# Redesigning a nanobody against a PepSY-like protein

The target is the beta-lactamase-inhibitor-like PepSY-like domain-containing protein of a Chitinophagaceae bacterium.

Target sequence: MATVALTVSAFAADVNKVSYRAIKHFTAEFKAAENVKWEVKEQFTRARFMYDGIPMEIYYSTDGELIGTSRLVQFESLPTRALVSLKERYKGYDFAEVIYFEHAQEGTHFYITAIKDGIKKVLKVDTEGSVSVFTKY

Starting nanobody, numbered sequentially along the chain: EVQLVESGGGLVQAGGSLRLSCAASGSISSFIVMGWYRQAPGKQRVVVASITSGGSTKYSNSVKGRFTISRDNAKNTVYLQMNSLKPEDTAVYYCWLYLLLPFEYWGQGTQVTVSS

Computed backbone of the complex, before any changes:
Amino acid sequence: MATVALTVSAFAADVNKVSYRAIKHFTAEFKAAENVKWEVKEQFTRARFMYDGIPMEIYYSTDGELIGTSRLVQFESLPTRALVSLKERYKGYDFAEVIYFEHAQEGTHFYITAIKDGIKKVLKVDTEGSVSVFTKY
Amino acid sequence: EVQLVESGGGLVQAGGSLRLSCAASGSISSFIVMGWYRQAPGKQRVVVASITSGGSTKYSNSVKGRFTISRDNAKNTVYLQMNSLKPEDTAVYYCWLYLLLPFEYWGQGTQVTVSS
């Protein structure tokens, strides 16, 4: 029994559990998606995929309603106000990759992990460039 | 820093009702799924109910028709209305909020005890 066969079976089984509504929306919106991996959880359904070299995630309710999408973006994609604020207020921090999250109903935000001396903060940035602490860990 | 505080648990006779509340210190509108889990003595923690940011709800079969999940974004609070309680509902109930990994948050739990 090959490990690859078990992995393929798990993805095939998960795809078969995905609501038709979610599959229909995904295939219409992301026709060029590559390496699509579905995960069906009790509370939501997620697809992880590559689109034009960019890793992306999309979330659906269990009945297939779009919740939101995320992708990685460059630090320089942040609003100018946020770039200035981060450089001033978080001097000496390292920044991990920026997550751009498009929530279907609540709008778009950026999430950035800022790291100094082993302490991590997740910062939330709105489209106006306002920066706040979302969580620490 | 997001913190979750559950309340509304307690002792109730079978057939009674309780309303659990989960107050978040931050905006719950940022989370894609919110929900309630429970853990009975000697059992694993299992999902009871969930609600998406879009309002879609899901219930375990054991509570469907008796429990109702809801939220109030203005108060940053998630609720679980528990009606027609049974001794089998006795457990610690945990609030859960999820945005993206690793951004998920758990409450400390509130005890619900249903006497026969």

Every structure and outcome described here is a computed prediction, and none has been checked by experiment.

## Leu100Ala

Leu100, in the nanobody's CDR3, rests against target Tyr59 and Phe101. With alanine in its place, computed binding is essentially unchanged, and the starting sequence remains the working design. Ala100 still reaches both rings, while binder Tyr98 and Phe103 pick up nearby hydrophobic contacts that may offset the smaller side chain.

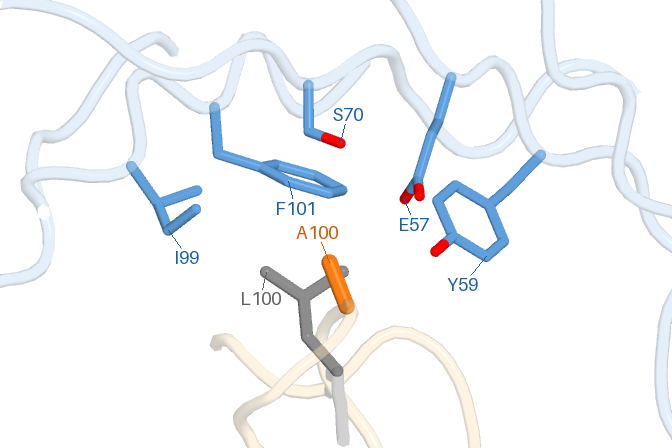
Leu100Ala is shown near target Tyr59 and Phe101, with the old side chain gray, the new one orange and target residues blue. Each close-up shows one of several predicted models, with close polar atoms joined by dashes; the description keeps to bonds found in a majority of the models.

## Val33Ala/Leu100Ile/Leu101Met

Val33 in CDR1 contacts target Gln43 and Phe44. In CDR3, Leu100 meets target Tyr59 and Phe101, and Leu101 grazes target Arg46. This variant is predicted to bind more tightly and becomes the working design.

Ala33 only brushes target Phe44, Ile100 adds target Ser70 to its partners, and the Met101 backbone hydrogen-bonds to target Tyr59. Binder Val2 and Ile28 also engage target Phe134. The loops may seat better overall, but no single swap can take the credit.

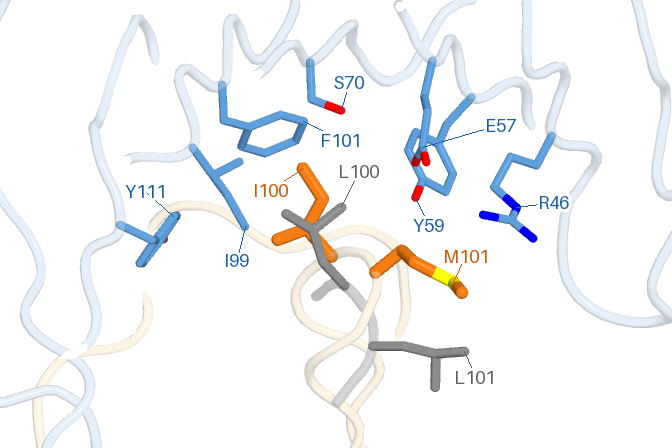
Leu100Ile and Leu101Met are shown with target Arg46, Tyr59, Ser70 and Phe101.

## Leu97Arg

Leu97 in CDR3 makes only glancing contact with target Phe134. Arginine sends computed binding sharply down, and the swap is dropped. No reliable arrangement of the complex emerges, so contacts cannot explain the loss. A long, charged side chain may be hard to accommodate beside this aromatic surface.

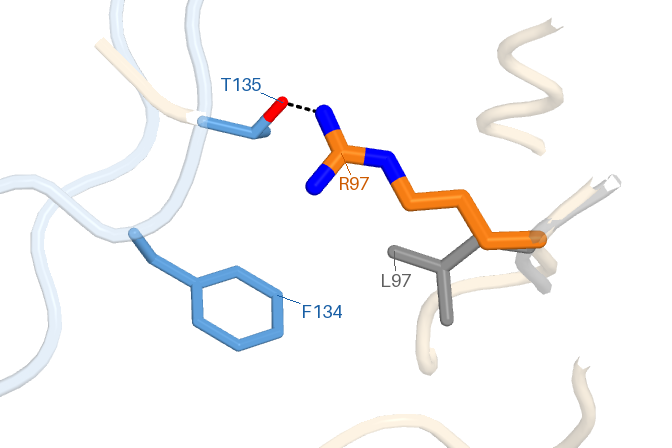
Leu97Arg is shown beside target Phe134 and Thr135.

## Ser30Arg/Ile32Tyr/Gly54Ser

In CDR1, Ser30 touches target His103 and hydrogen-bonds to His109 and, through its backbone, Tyr111. Binder Ile32 sits among target Phe44, Tyr59, Ile67 and Phe101, while Gly54 in CDR2 skims target Gln105.

Predicted binding is far weaker, and none of the swaps is kept. The nanobody cannot be placed with confidence. Larger side chains at 30 and 32 could crowd closely fitted sites, although their effects cannot be separated here.

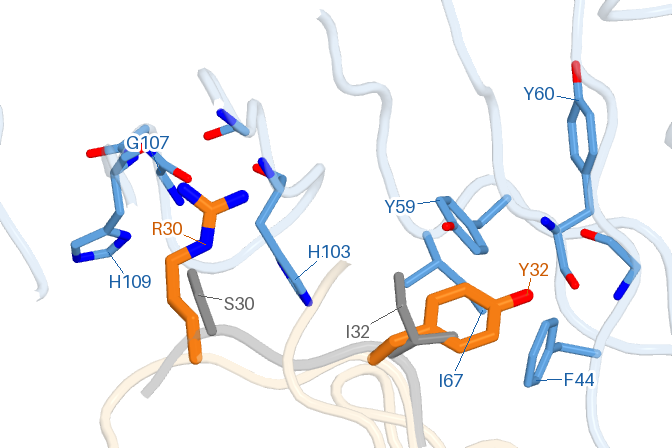
Ser30Arg and Ile32Tyr are overlaid on the working design's pose, near target Phe44, Tyr59, Phe101 and His109.

## Leu99Ala

Leu99 in CDR3 lies against target Tyr111 and Phe134. Trimming it leaves computed binding about level, so leucine stays. Ala99 keeps the Phe134 contact and loses Tyr111. New polar contacts elsewhere, including a salt bridge from binder Arg71 to target Glu106, may compensate.

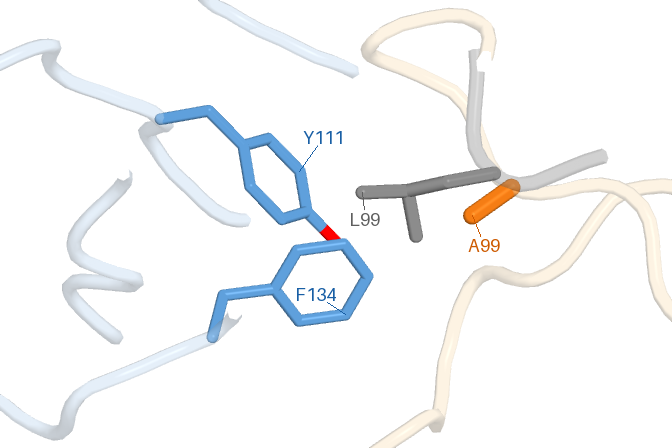
Leu99Ala is shown with target Tyr111 and Phe134.

## Ser27Tyr

Ser27 in CDR1 is just within reach of target Lys124 and Phe134. The tyrosine variant is predicted to bind about as tightly as the working design and is not adopted. Its ring finds no lasting partner on the target, which probably explains why the added bulk matters so little.

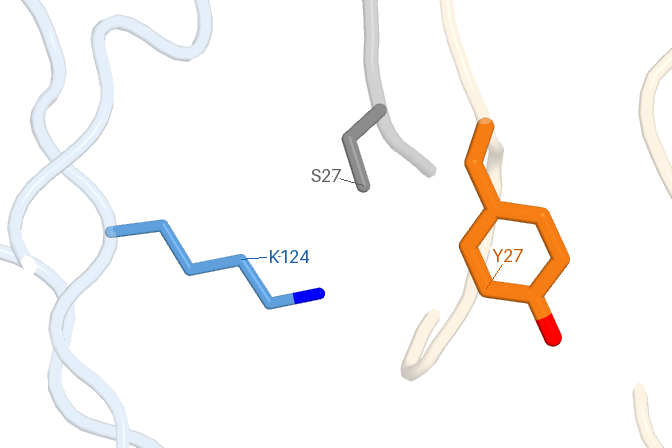
Ser27Tyr is shown near target Lys124.

## Ser53Glu

Ser53 in CDR2 nestles against target His103 and hydrogen-bonds to it. With glutamate, the nanobody is predicted to bind much more weakly, so serine is retained. The modelled complex is too uncertain to assign contacts. Glutamate may be too long to preserve the hydrogen bond, and nearby target Glu106 could repel its charge.

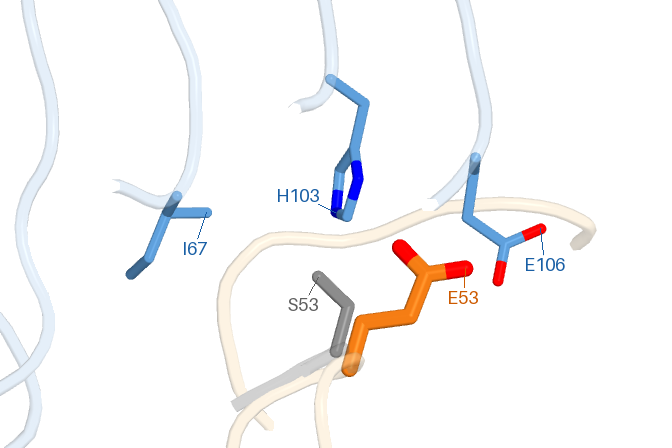
Ser53Glu is shown with target Ile67, His103 and Glu106.

## Tyr98Asp

The ring of Tyr98 in CDR3 leans on target Phe44 and Tyr59. Computed binding goes down steeply with aspartate, and the variant is set aside. No dependable binding geometry remains. The likely cost is replacing aromatic packing with a short, charged group that prefers water.

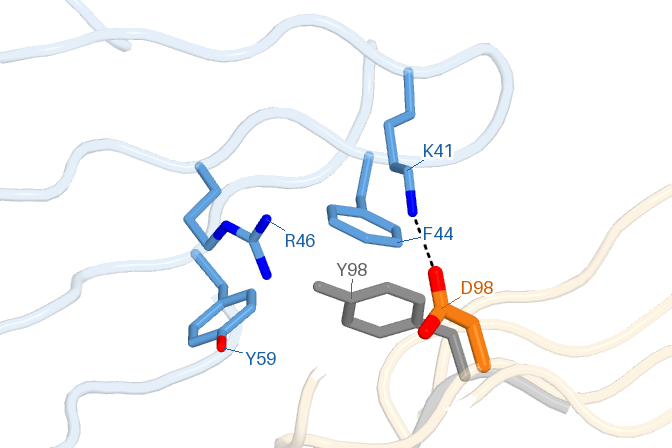
Tyr98Asp is shown among target Phe44, Arg46 and Tyr59.

## Met101Ser

Met101 in CDR3 hydrogen-bonds to target Tyr59 through its backbone. Predicted binding is stronger with serine, which joins the working design.

Ser101 forms a hydrogen bond to target Arg48. Binder Tyr98 gains one to target Arg46, binder Ser27 gains one to target Lys124, and binder Ile100 reaches target Ile99. A small hydroxyl side chain seems to suit this arginine-bearing patch better than a long nonpolar one.

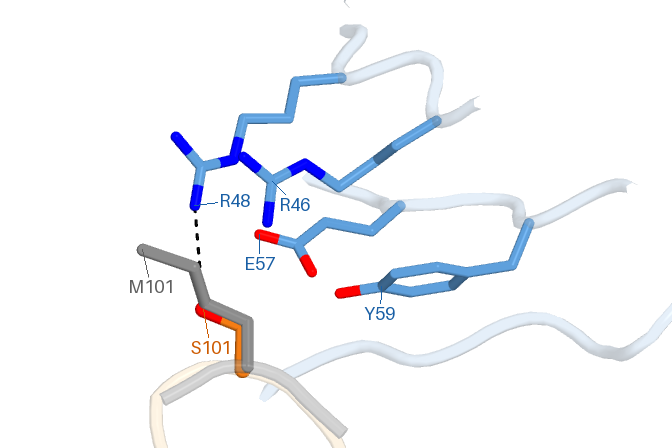
Met101Ser is shown with target Arg46, Arg48, Glu57 and Tyr59.

## Ser50Gln

Ser50 in CDR2 sits against target Gln43. The glutamine variant is predicted to bind more weakly and is not kept. Gln50 holds that contact and adds a hydrogen bond to the Gln43 backbone, but binder Thr52 loses target Ser61, and binder Glu1 loses its salt bridge to target Lys136. Making room for the longer side chain may shift the nanobody unfavorably.

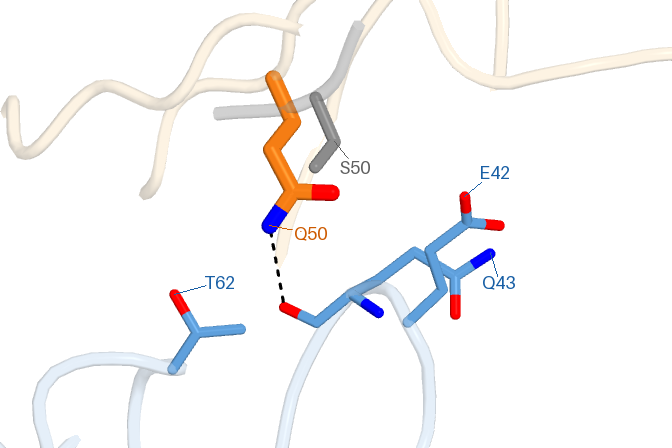
Ser50Gln is shown beside target Glu42, Gln43 and Thr62.

## Thr52Trp

Thr52 in CDR2 touches target Ser61 and Ile67. When tryptophan replaces it, computed binding goes down, so threonine stays.

Trp52 keeps both partners, adds target Gln43 and Thr62, and hydrogen-bonds to the Gln43 backbone. Meanwhile, binder Tyr37 loses its hydrogen bond to Gln43, and the Glu1 salt bridge disappears. These mixed changes do not clearly explain the result, though the bulky ring may strain the fit.

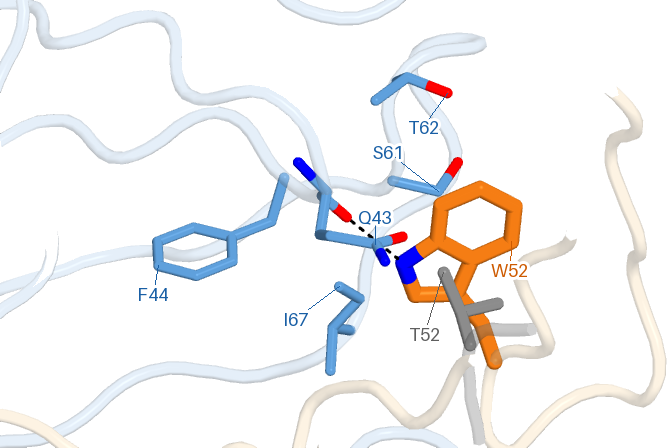
Thr52Trp is shown with target Gln43, Ser61, Thr62 and Ile67.

## Ser29Phe/Ser53Asp/Tyr98Asp

Ser29 in CDR1 lightly brushes target His103, Glu106 and Lys124. Binder Ser53 hydrogen-bonds to target His103, and binder Tyr98 engages target Phe44 and Arg46.

Together the swaps make predicted binding far weaker, and all are discarded. There is no trustworthy complex to inspect. Tyr98Asp was very damaging alone in the previous working design and could suffice here, so the effects of the other swaps remain unknown.

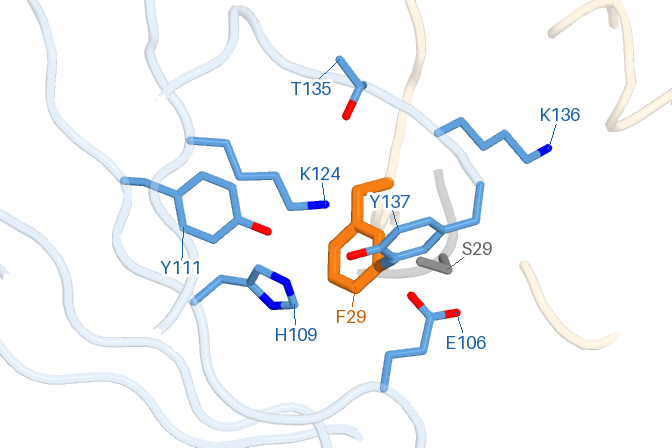
Ser29Phe is shown near target Glu106, His109, Tyr111 and Lys124.

## Ala33His

Ala33 in CDR1 has only faint contact with target Gln43 and Phe44. Computed binding goes far down with histidine, and alanine is retained. The nanobody's placement becomes uncertain. Since both valine and alanine fit here, the likely problem is too little room for a rigid, polar ring.

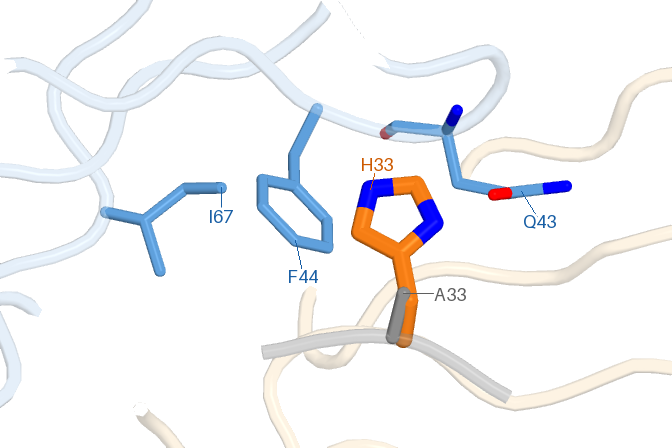
Ala33His is shown with target Gln43, Phe44 and Ile67.

## Tyr98Ala

Binder Tyr98 now rests on target Phe44 and hydrogen-bonds to target Arg46. Predicted binding is weaker with alanine, so the working design is unchanged. Ala98 scarcely reaches Phe44 and loses the Arg46 bond, and binder Ile100 slips away from target Ser70. The milder loss than with aspartate suggests that removing the ring carries one cost and introducing a charge another.

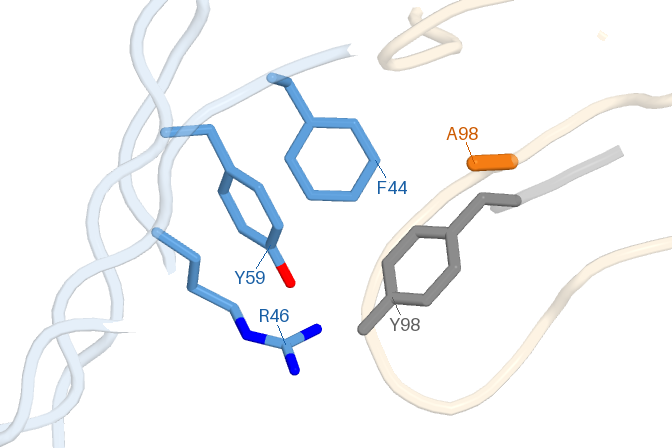
Tyr98Ala is shown beside target Phe44, Arg46 and Tyr59.

## Phe103Met

Phe103 in CDR3 contacts target Ile99 and Val122. Methionine makes no appreciable difference to computed binding and is not carried forward. Met103 keeps Val122 and trades Ile99 for target Tyr111, suggesting that this hydrophobic patch accepts a flexible chain as readily as a ring.

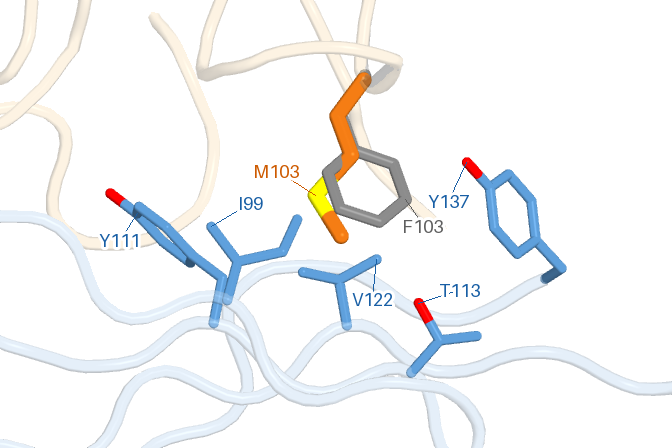
Phe103Met is shown with target Ile99, Tyr111 and Val122.

## Trp96Asn

Trp96, at the base of CDR3, presses against target Gln43. Computed binding goes up with asparagine, and this variant becomes the working design.

Asn96 hydrogen-bonds to Gln43, as does the backbone of binder Gly35, while binder Ala33 and Tyr37 close in around it. Removing the large indole probably lets the target's glutamine settle into a site with partners for its amide.

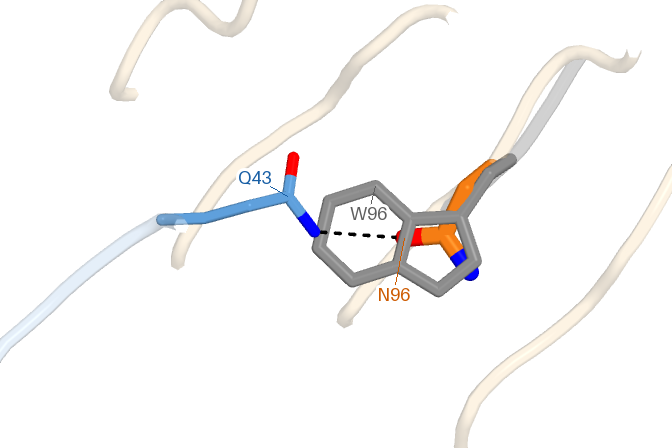
Trp96Asn is shown next to target Gln43.

## Ile100Met

Binder Ile100 is surrounded by target Tyr59, Ser70, Ile99, Phe101 and Tyr111. Predicted binding holds steady with methionine, so isoleucine stays. Met100 keeps all these partners except Ser70. Taken with the earlier alanine swap, this suggests that the site tolerates nonpolar side chains of varied size.

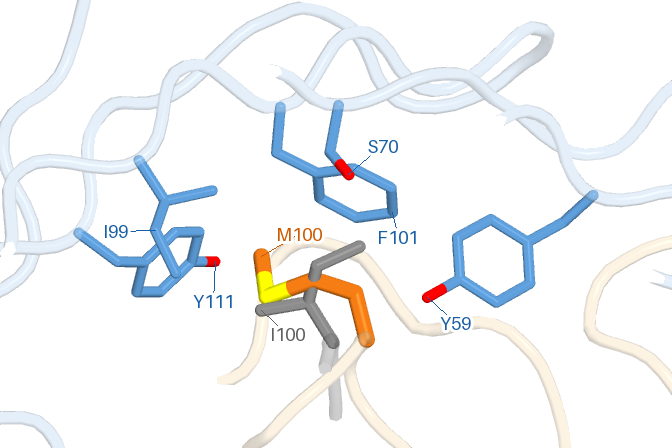
Ile100Met is shown among target Tyr59, Ser70, Ile99, Phe101 and Tyr111.

## Tyr98Met

Binder Tyr98 offers its ring to target Phe44 and a hydrogen bond to target Arg46. The methionine variant is predicted to bind more weakly and is dropped. Met98 preserves the Phe44 contact but not the Arg46 bond, and binder Ser30 loses its hydrogen bond to target His109. Nonpolar bulk alone appears unable to replace tyrosine's ring and hydroxyl.

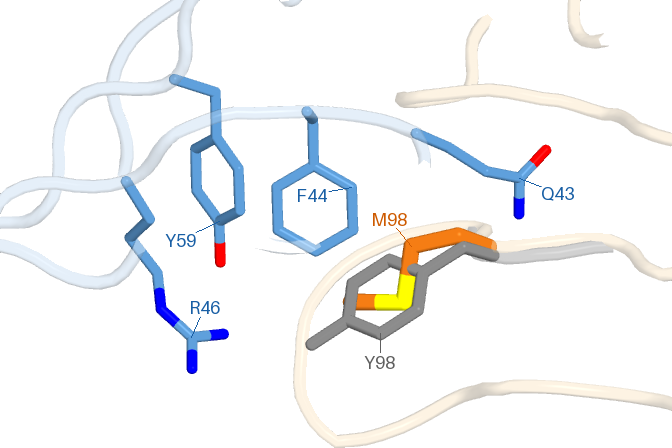
Tyr98Met is shown with target Gln43, Phe44, Arg46 and Tyr59.

## Val33Ala/Trp96Asn/Leu100Ile/Leu101Ser in the complete design

The best design overall carries these four swaps, with position 101 reaching serine by way of methionine. It is predicted to bind far more tightly than the starting nanobody, and its interface is modelled with confidence.

Final sequence: EVQLVESGGGLVQAGGSLRLSCAASGSISSFIAMGWYRQAPGKQRVVVASITSGGSTKYSNSVKGRFTISRDNAKNTVYLQMNSLKPEDTAVYYCNLYLISPFEYWGQGTQVTVSS

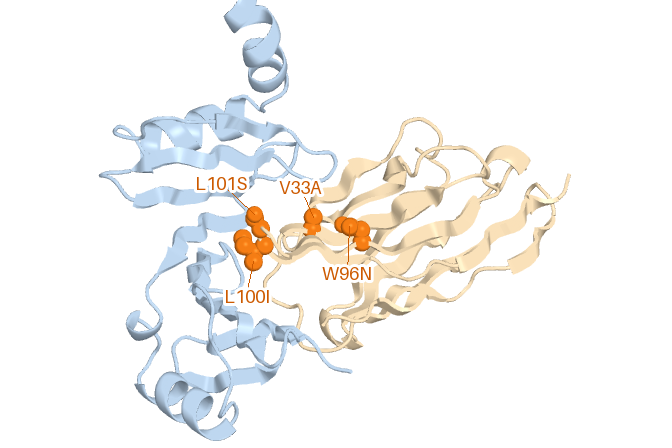
The whole final complex is shown with the target pale blue, the binder pale orange and side chains that differ from the start as orange spheres.

## What this target wants from a binder

The predictions favor nonpolar side chains across the target's aromatic face. Binder Ile32 and Ile100 cover the area around target Tyr59 and Phe101, while binder Leu97, Leu99, Phe103 and Tyr105 cover the region of target Tyr111, Val122 and Phe134. Binder positions 99, 100 and 103 tolerate the other nonpolar residues tried. Position 98 is stricter, favoring a tyrosine that serves both target Phe44 and Arg46.

Where the target is polar, the predictions favor compact hydrogen-bonding partners: Asn96 for target Gln43, Ser101 for target Arg48 and Ser53 for target His103. Binder Ser30 plays a similar role at target His109, though it is never changed alone.

Predicted binding is best served by keeping binder positions 33, 50 and 52 small, and by avoiding arginine at 97 and acidic residues at 53 and 98. A larger side chain can add contacts and still lower computed binding, so matching the size and polarity of each site appears to matter more than filling it.